# Designing a minibinder for a GNAT acetyltransferase

The target is a GNAT family N-acetyltransferase from Oceanobacillus.

Target sequence: MKVMPVKHATYEQLDDFLTRNDRIDKPLLFDKGFVVEIGGRIEASFILDELDSGGYWLKQLYITQSHAAKLPVLLETILQIARKQEAKIVYVHSHQPVVDILLESLDFQQEKNKQNIPEKSVTSGCWWSYHVS

Starting binder: QKKTKYLKKLLKKFSKEDKKLLIKLAKILRRYKKAPPDDREEVEKEFQEVLDELYKQFDYELNV

Co-folded model of the target and the binder:
Amino acid sequence: MKVMPVKHATYEQLDDFLTRNDRIDKPLLFDKGFVVEIGGRIEASFILDELDSGGYWLKQLYITQSHAAKLPVLLETILQIARKQEAKIVYVHSHQPVVDILLESLDFQQEKNKQNIPEKSVTSGCWWSYHVS
Amino acid sequence: QKKTKYLKKLLKKFSKEDKKLLIKLAKILRRYKKAPPDDREEVEKEFQEVLDELYKQFDYELNV
Repeated sequence: MKVMPVKHATYEQLDDFLTRNDRIDKPLLFDKGFVVEIGGRIEASFILDELDSGGYWLKQLYITQSHAAKLPVLLETILQIARKQEAKIVYVHSHQPVVDILLESLDFQQEKNKQNIPEKSVTSGCWWSYHVS
Repeated sequence: QKKTKYLKKLLKKFSKEDKKLLIKLAKILRRYKKAPPDDREEVEKEFQEVLDELYKQFDYELNV
């Protein structure tokens, strides 16, 4: 498993991945995105969006279904990247029970106070956080 | 205790069969977290099987 900024991937690798996953927000991915290589092929992507308050919003974390069981390792890796970039906290938003169970089991804390969340206009689903420091 | 209470509330929205599968998911993730490195590959295979079953029943996407 190799995690790299999207700028470090070849155009051939990116085209293969984006053709297989046409729902991905390409402009945001190319601006602030990371891709994950598994077995020589890009199989996941995510965005770490830096917040004014210090910390990151982990957005658009996608992994192919055939590699979904690697998501716990991927999340641990993402947290280490954030820690190396001196983040204090990482936020995640979830609309799905499978994702909620995953985040809770990896010691993310549910954000119940709406004043602490990175984007107050997002009112559906659940907010989660992890203190990296 | 707060985490357990959240999972119980979440699961109330699902059928008996779907609850069993989501509970199985939570159990496998706890095993994965506690597993020594040598055992993680086998637990990952079992986790993938549960996720594949969830995908068939829920038609979900792993998207955050």

All structures and changes in binding described here are predictions, not measurements.

## Step 1

What does L29Y/E44A/F47Y do in binder helices 2 and 3?

Result: Predicted affinity decreases sharply, and the starting design remains the running best. Originally, L29 rests against target I101, L102 and S105, E44 forms a salt bridge with target K70, and F47 covers target A69 and P72. The variant cannot be placed reliably, so crowding by tyrosine and loss of the charge pair are only possible causes.

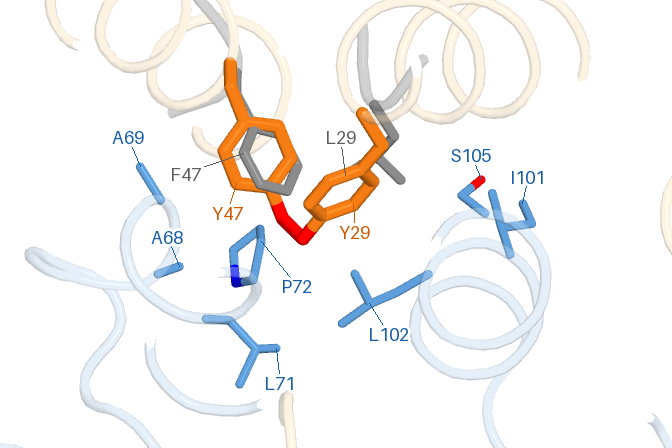
L29Y and F47Y near target A69, P72, I101, L102 and S105, with old side chains gray, new ones orange and target residues blue. Here and below, any dashes link polar atoms that lie close in one sampled model; the text follows the consensus of the predictions, so the two can differ.

## Step 2

How does Y6L/F47Y, in helices 1 and 3, compare?

Result: The pair is predicted to destabilize the complex and is dropped. Y47 keeps the contacts of F47. L6 touches target E104 and W128, but loses the tyrosine's hydrogen bond to target D100 and its contact with Q110. Leucine has no hydroxyl, which makes Y6L the likelier cause.

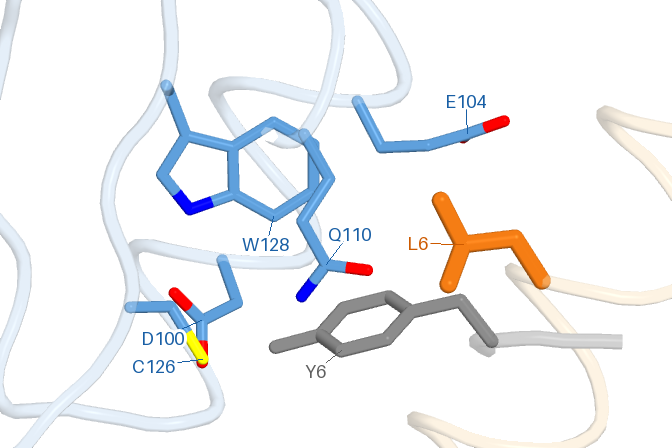
Y6L beside target D100, E104, Q110 and W128.

## Step 3

What follows from F14K/Y32I, in a loop and helix 2?

Result: Predicted affinity is essentially unchanged, so the running best stays. K14 only grazes target P97, where phenylalanine sits snugly, and I32 loses the tyrosine's contact with target P72. Neither original ring seems essential.

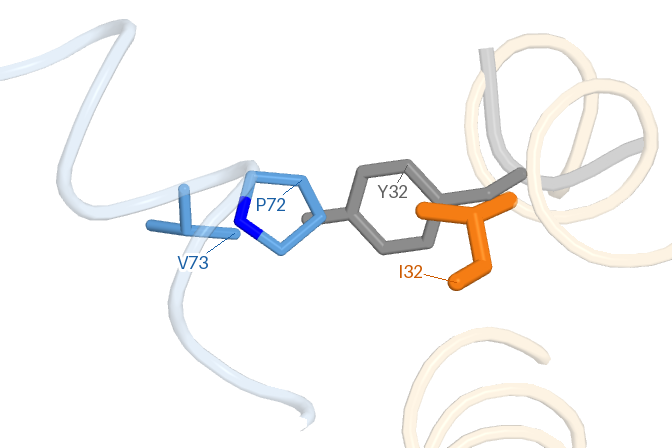
Y32I near target P72 and V73.

## Step 4

How does K3R/L22K fare, near the N-terminus and in helix 2?

Result: The complex is predicted to be about as stable, and neither edit is kept. Binder K3 had a salt bridge to target D107, and L22 leaned on target I101. Neither replacement holds a lasting contact, suggesting that these interactions contribute little.

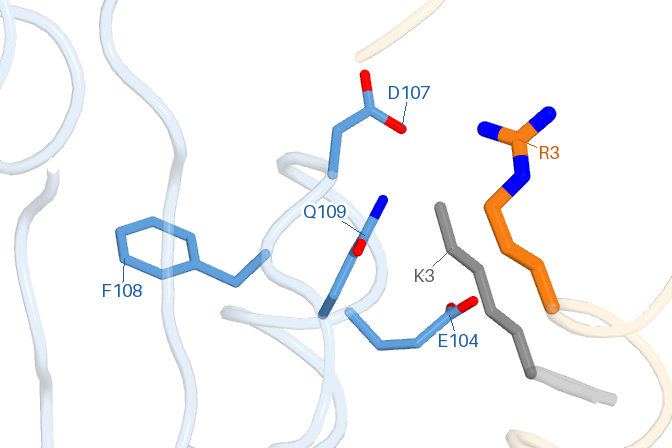
K3R near target E104 and D107.

## Step 5

What happens with L7I/Y32W in helices 1 and 2?

Result: Predicted affinity increases, and this becomes the running best. I7 keeps the leucine's contact with target I101 and adds D100 and E104. W32 extends from target P72 across V73, E76 and L106, plausibly because its larger ring covers more of this mostly nonpolar patch. Either edit could supply the gain, which comes despite binder K3 losing its salt bridge.

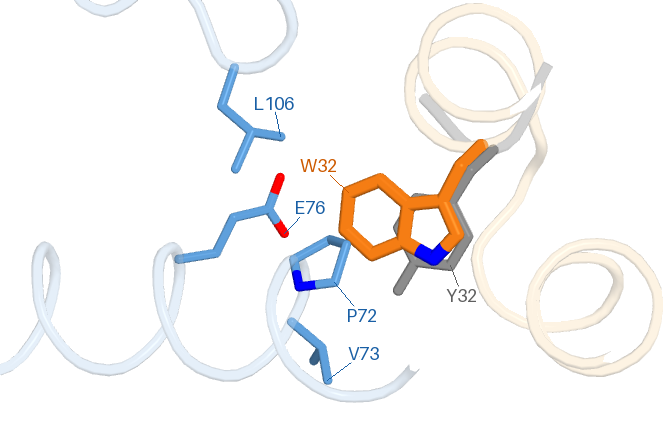
Y32W against target P72, V73, E76 and L106.

## Step 6

What is the effect of T4S/V64M at the binder's ends?

Result: These edits are predicted to stabilize the complex, and both carry forward. S4 settles against target E104, which threonine only brushes. M64 keeps the backbone hydrogen bonds to target Q60 and L61 and the contacts with L61, V92 and V99, and here also reaches L71. A longer, flexible side chain may fill this hydrophobic pocket better, though its share of the gain is unknown.

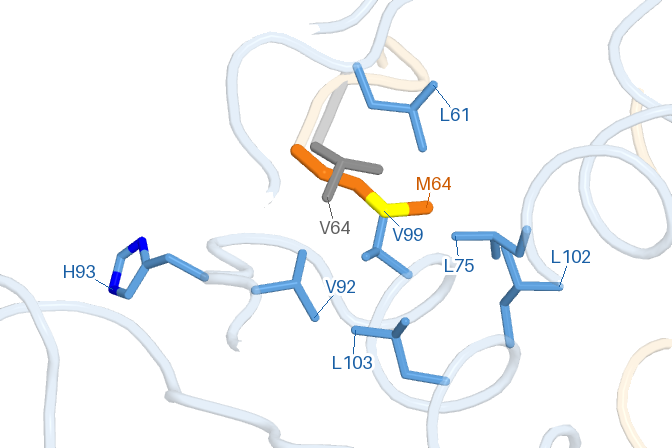
V64M among target L61, V92, V99 and L102.

## Step 7

What does Y60M do in the binder's C-terminal loop?

Result: Predicted affinity increases with this single edit, giving a new running best. Both side chains touch target V98. Nearby, binder Y55, E61 and L62 gain contacts with target A68, Y62 and V98, respectively, while binder L51 and D52 lose hydrogen bonds to target Q65. The slimmer methionine may let the loop settle more closely.

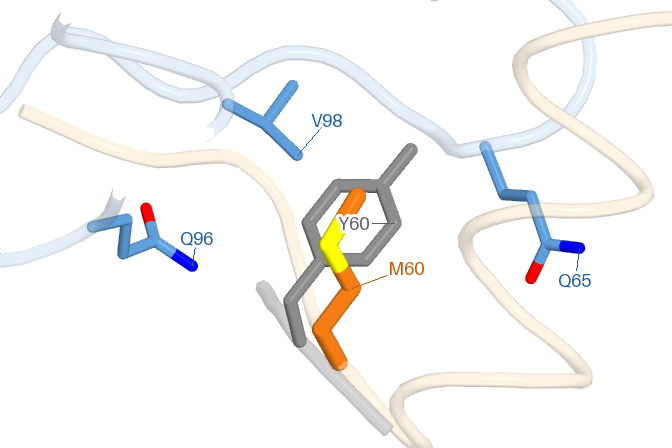
Y60M near target Q65, Q96 and V98.

## Step 8

How does A26F/R30K play out in helix 2?

Result: No clear change in affinity is predicted, and the pair is left behind. F26 lies against target I101, which alanine hardly reaches, while neither R30 nor K30 engages the target. Binder I7 and L22 already cover I101, so more coverage may add little.

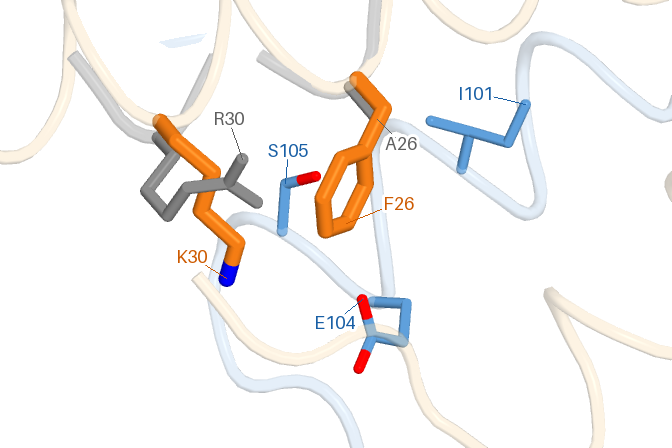
A26F and R30K near target I101, E104 and S105.

## Step 9

What comes of L22W/E61Y, in helix 2 and the C-terminal loop?

Result: Predicted affinity decreases, so the running best stands. W22 spreads from target I101 to P97 and V98. Y61 still touches target R23 and Y62 and keeps its backbone hydrogen bond to Q96, but cannot form the glutamate's salt bridge with R23. That loss is a plausible cause, although the bulky tryptophan may also matter.

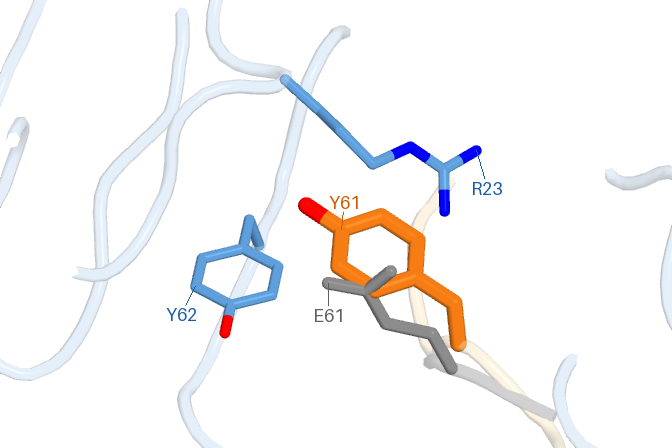
E61Y beside target R23 and Y62.

## Step 10

How does K3M/L29V/R30K, at the N-terminus and in helix 2, compare?

Result: The combination is predicted to stabilize the complex and becomes the running best. M3 just skims target E104. V29 retains the leucine's contacts with target L102 and S105 and adds L106, while K30 now meets target S105. Since K30 makes no such contact in step 8, the smaller valine may let helix 2 sit closer, but no edit here is tested alone.

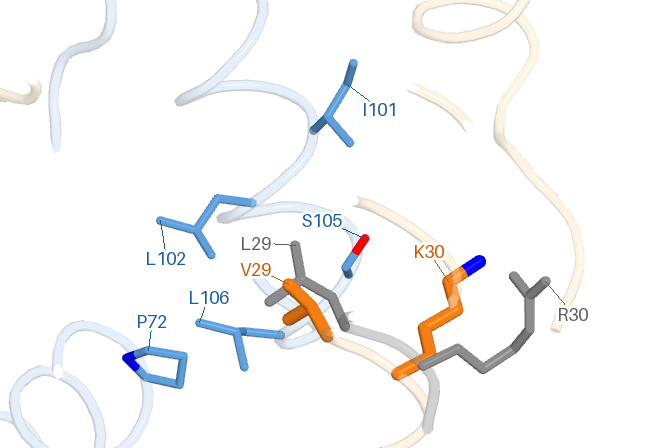
L29V and R30K near target L102, S105 and L106.

## Step 11

What does Y55N/M64Y do in helix 3 and at the C-terminus?

Result: A decrease in affinity is predicted, and the edits are discarded. N55 keeps the tyrosine's contact with target Q65 but loses A68. Y64 holds the backbone hydrogen bonds yet loses target V92, perhaps because a rigid ring fits the pocket less well than methionine. Binder L54 and F58 also leave target V98.

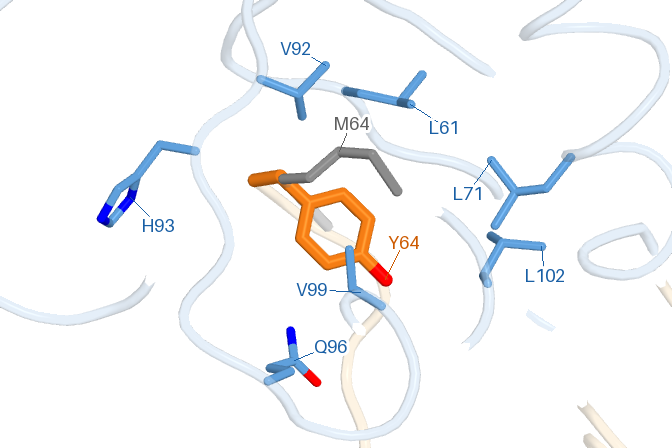
M64Y among target L61, V92 and V99.

## Step 12

What happens with K33L/M64V, in helix 2 and at the C-terminus?

Result: This pair is predicted to destabilize the complex, leaving the running best in place. L33 still touches target L106 but gives up the lysine's salt bridge to E76 and contact with D107. V64 loses target V92 and the backbone hydrogen bond to Q60. Both the missing charge and the shorter pocket residue could contribute.

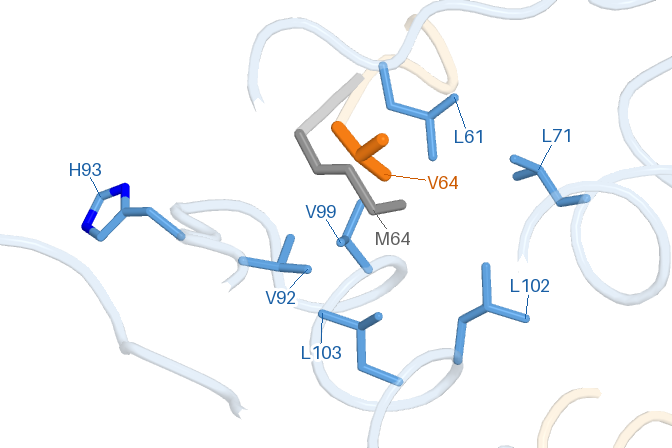
M64V among target L61, V92 and V99.

## Step 13

What is the effect of L10I/Y55S/N63S, in helices 1 and 3 and the C-terminal loop?

Result: Predicted affinity holds roughly level, and nothing carries forward. I10 adds target D100 to the existing P97 contact. S55 loses target A68 and scarcely meets Q65, and S63 loses a backbone hydrogen bond to target Q96. Binder L51 and D52 regain hydrogen bonds to Q65, possibly compensating. This tolerance of a small residue at 55 points toward M64Y as the cost in step 11.

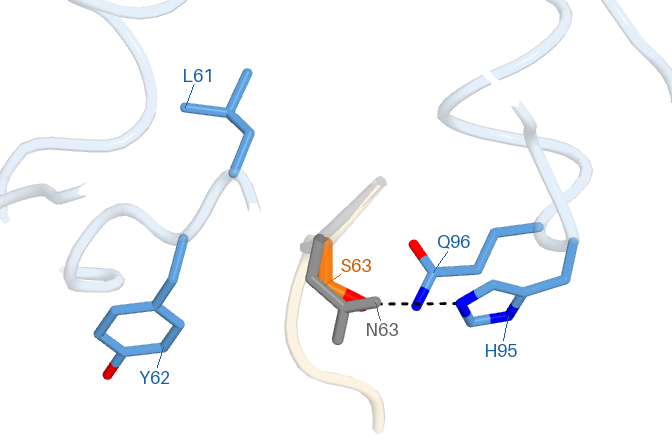
N63S near target L61, H95 and Q96.

## Step 14

How does K27I fare in helix 2?

Result: The edit is predicted to leave stability about the same and is not adopted. Neither side chain makes a persistent target contact, so the added hydrophobic surface apparently has nothing to cover.

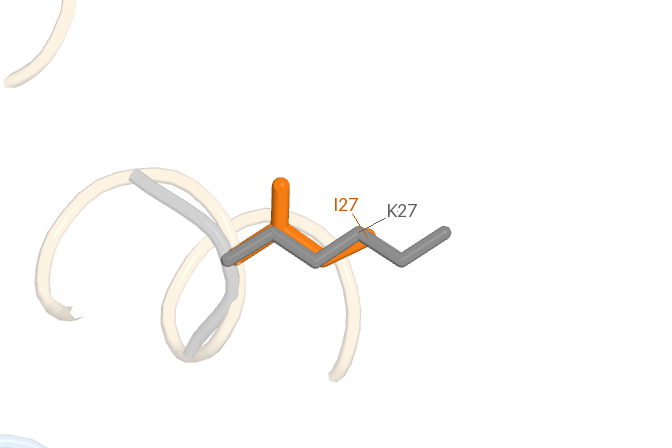
K27I, with no target residue close enough to be shown.

## Step 15

What follows from L10M/F14Q, in helix 1 and the loop after it?

Result: Predicted affinity shows no real shift, so the running best is retained. Both positions keep touching target P97, and M10 also reaches target I101. As in step 3, binder position 14 appears to accept a polar side chain.

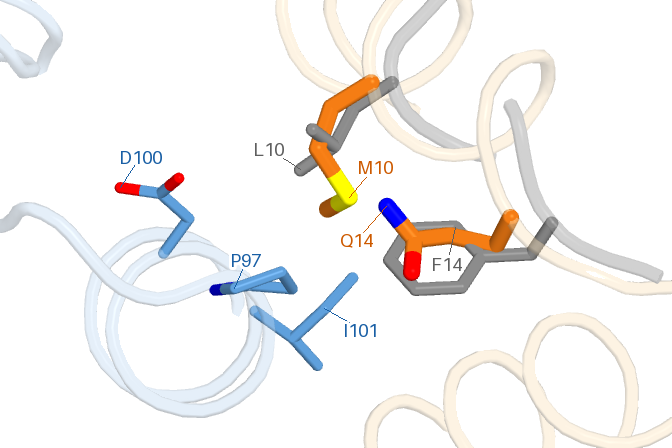
L10M and F14Q near target P97, D100 and I101.

## Step 16

What does L10I/D52M/L62R do in helices 1 and 3 and the C-terminal loop?

Result: Predicted affinity decreases, and the edits are set aside. I10 behaves as in step 13, and M52 touches target Q65 more fully than aspartate. R62 gains a backbone hydrogen bond to target Q96 but loses the leucine's contact with V98, while binder E61 loses its salt bridge to target R23. A positive charge among nonpolar residues is the likeliest problem, though D52M cannot be excluded.

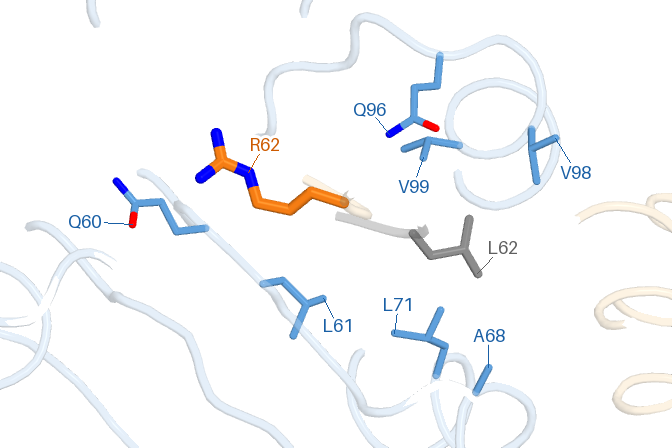
L62R near target L61, A68, Q96 and V98.

## Step 17

How does L51E/F58W in helix 3 compare?

Result: The predicted stability of the complex is much the same, and the running best stays. E51 has only glancing target contacts in place of the leucine's packing against A68 and A69. W58 meets target V98, as phenylalanine does. New contacts, including binder F47 with target A68, may offset the loss.

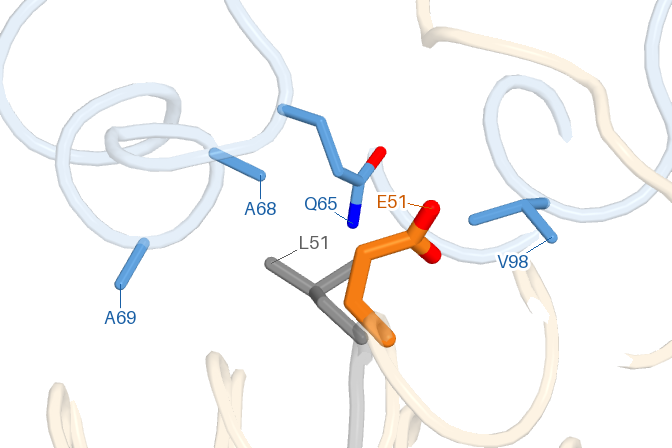
L51E near target Q65, A68, A69 and V98.

## The final design

The best design overall comes from step 10 and carries K3M/T4S/L7I/L29V/R30K/Y32W/Y60M/V64M. Its predicted affinity is far higher than that of the start, and its interface is modelled with confidence.

Final binder: QKMSKYIKKLLKKFSKEDKKLLIKLAKIVKRWKKAPPDDREEVEKEFQEVLDELYKQFDMELNM

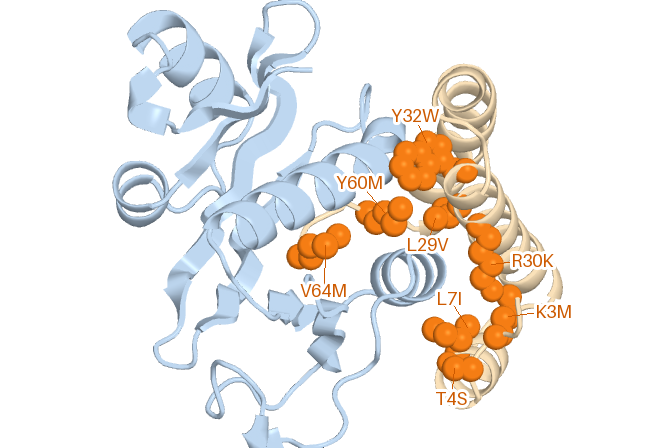
The final complex, with the target pale blue, the binder pale orange and side chains that differ from the start as orange spheres.

## What this target wants from a binder

The predictions favor nonpolar coverage of the target helix spanning P97 to L106, with binder I7 at I101, a compact V29 at L102 and L106, and M60 and L62 at V98. They favor a broad aromatic, W32, over target P72 and V73, and a flexible M64 in the pocket of target L61, V92 and V99, held by backbone hydrogen bonds to Q60 and L61. Only Y60M shows its benefit in isolation, so the other preferences are inferences.

The polar partners to preserve are binder Y6 with target D100, K33 with target E76, E61 with target R23 and, less certainly, E44 with target K70. Binder positions 10, 14, 27 and 55 appear more forgiving.

The predictions argue against removing those polar partners, placing arginine at binder position 62, or replacing M64 with valine or tyrosine. They argue most strongly against the combination L29Y/E44A/F47Y. Extra bulk near the already covered target I101 brings no predicted gain in the combinations tried.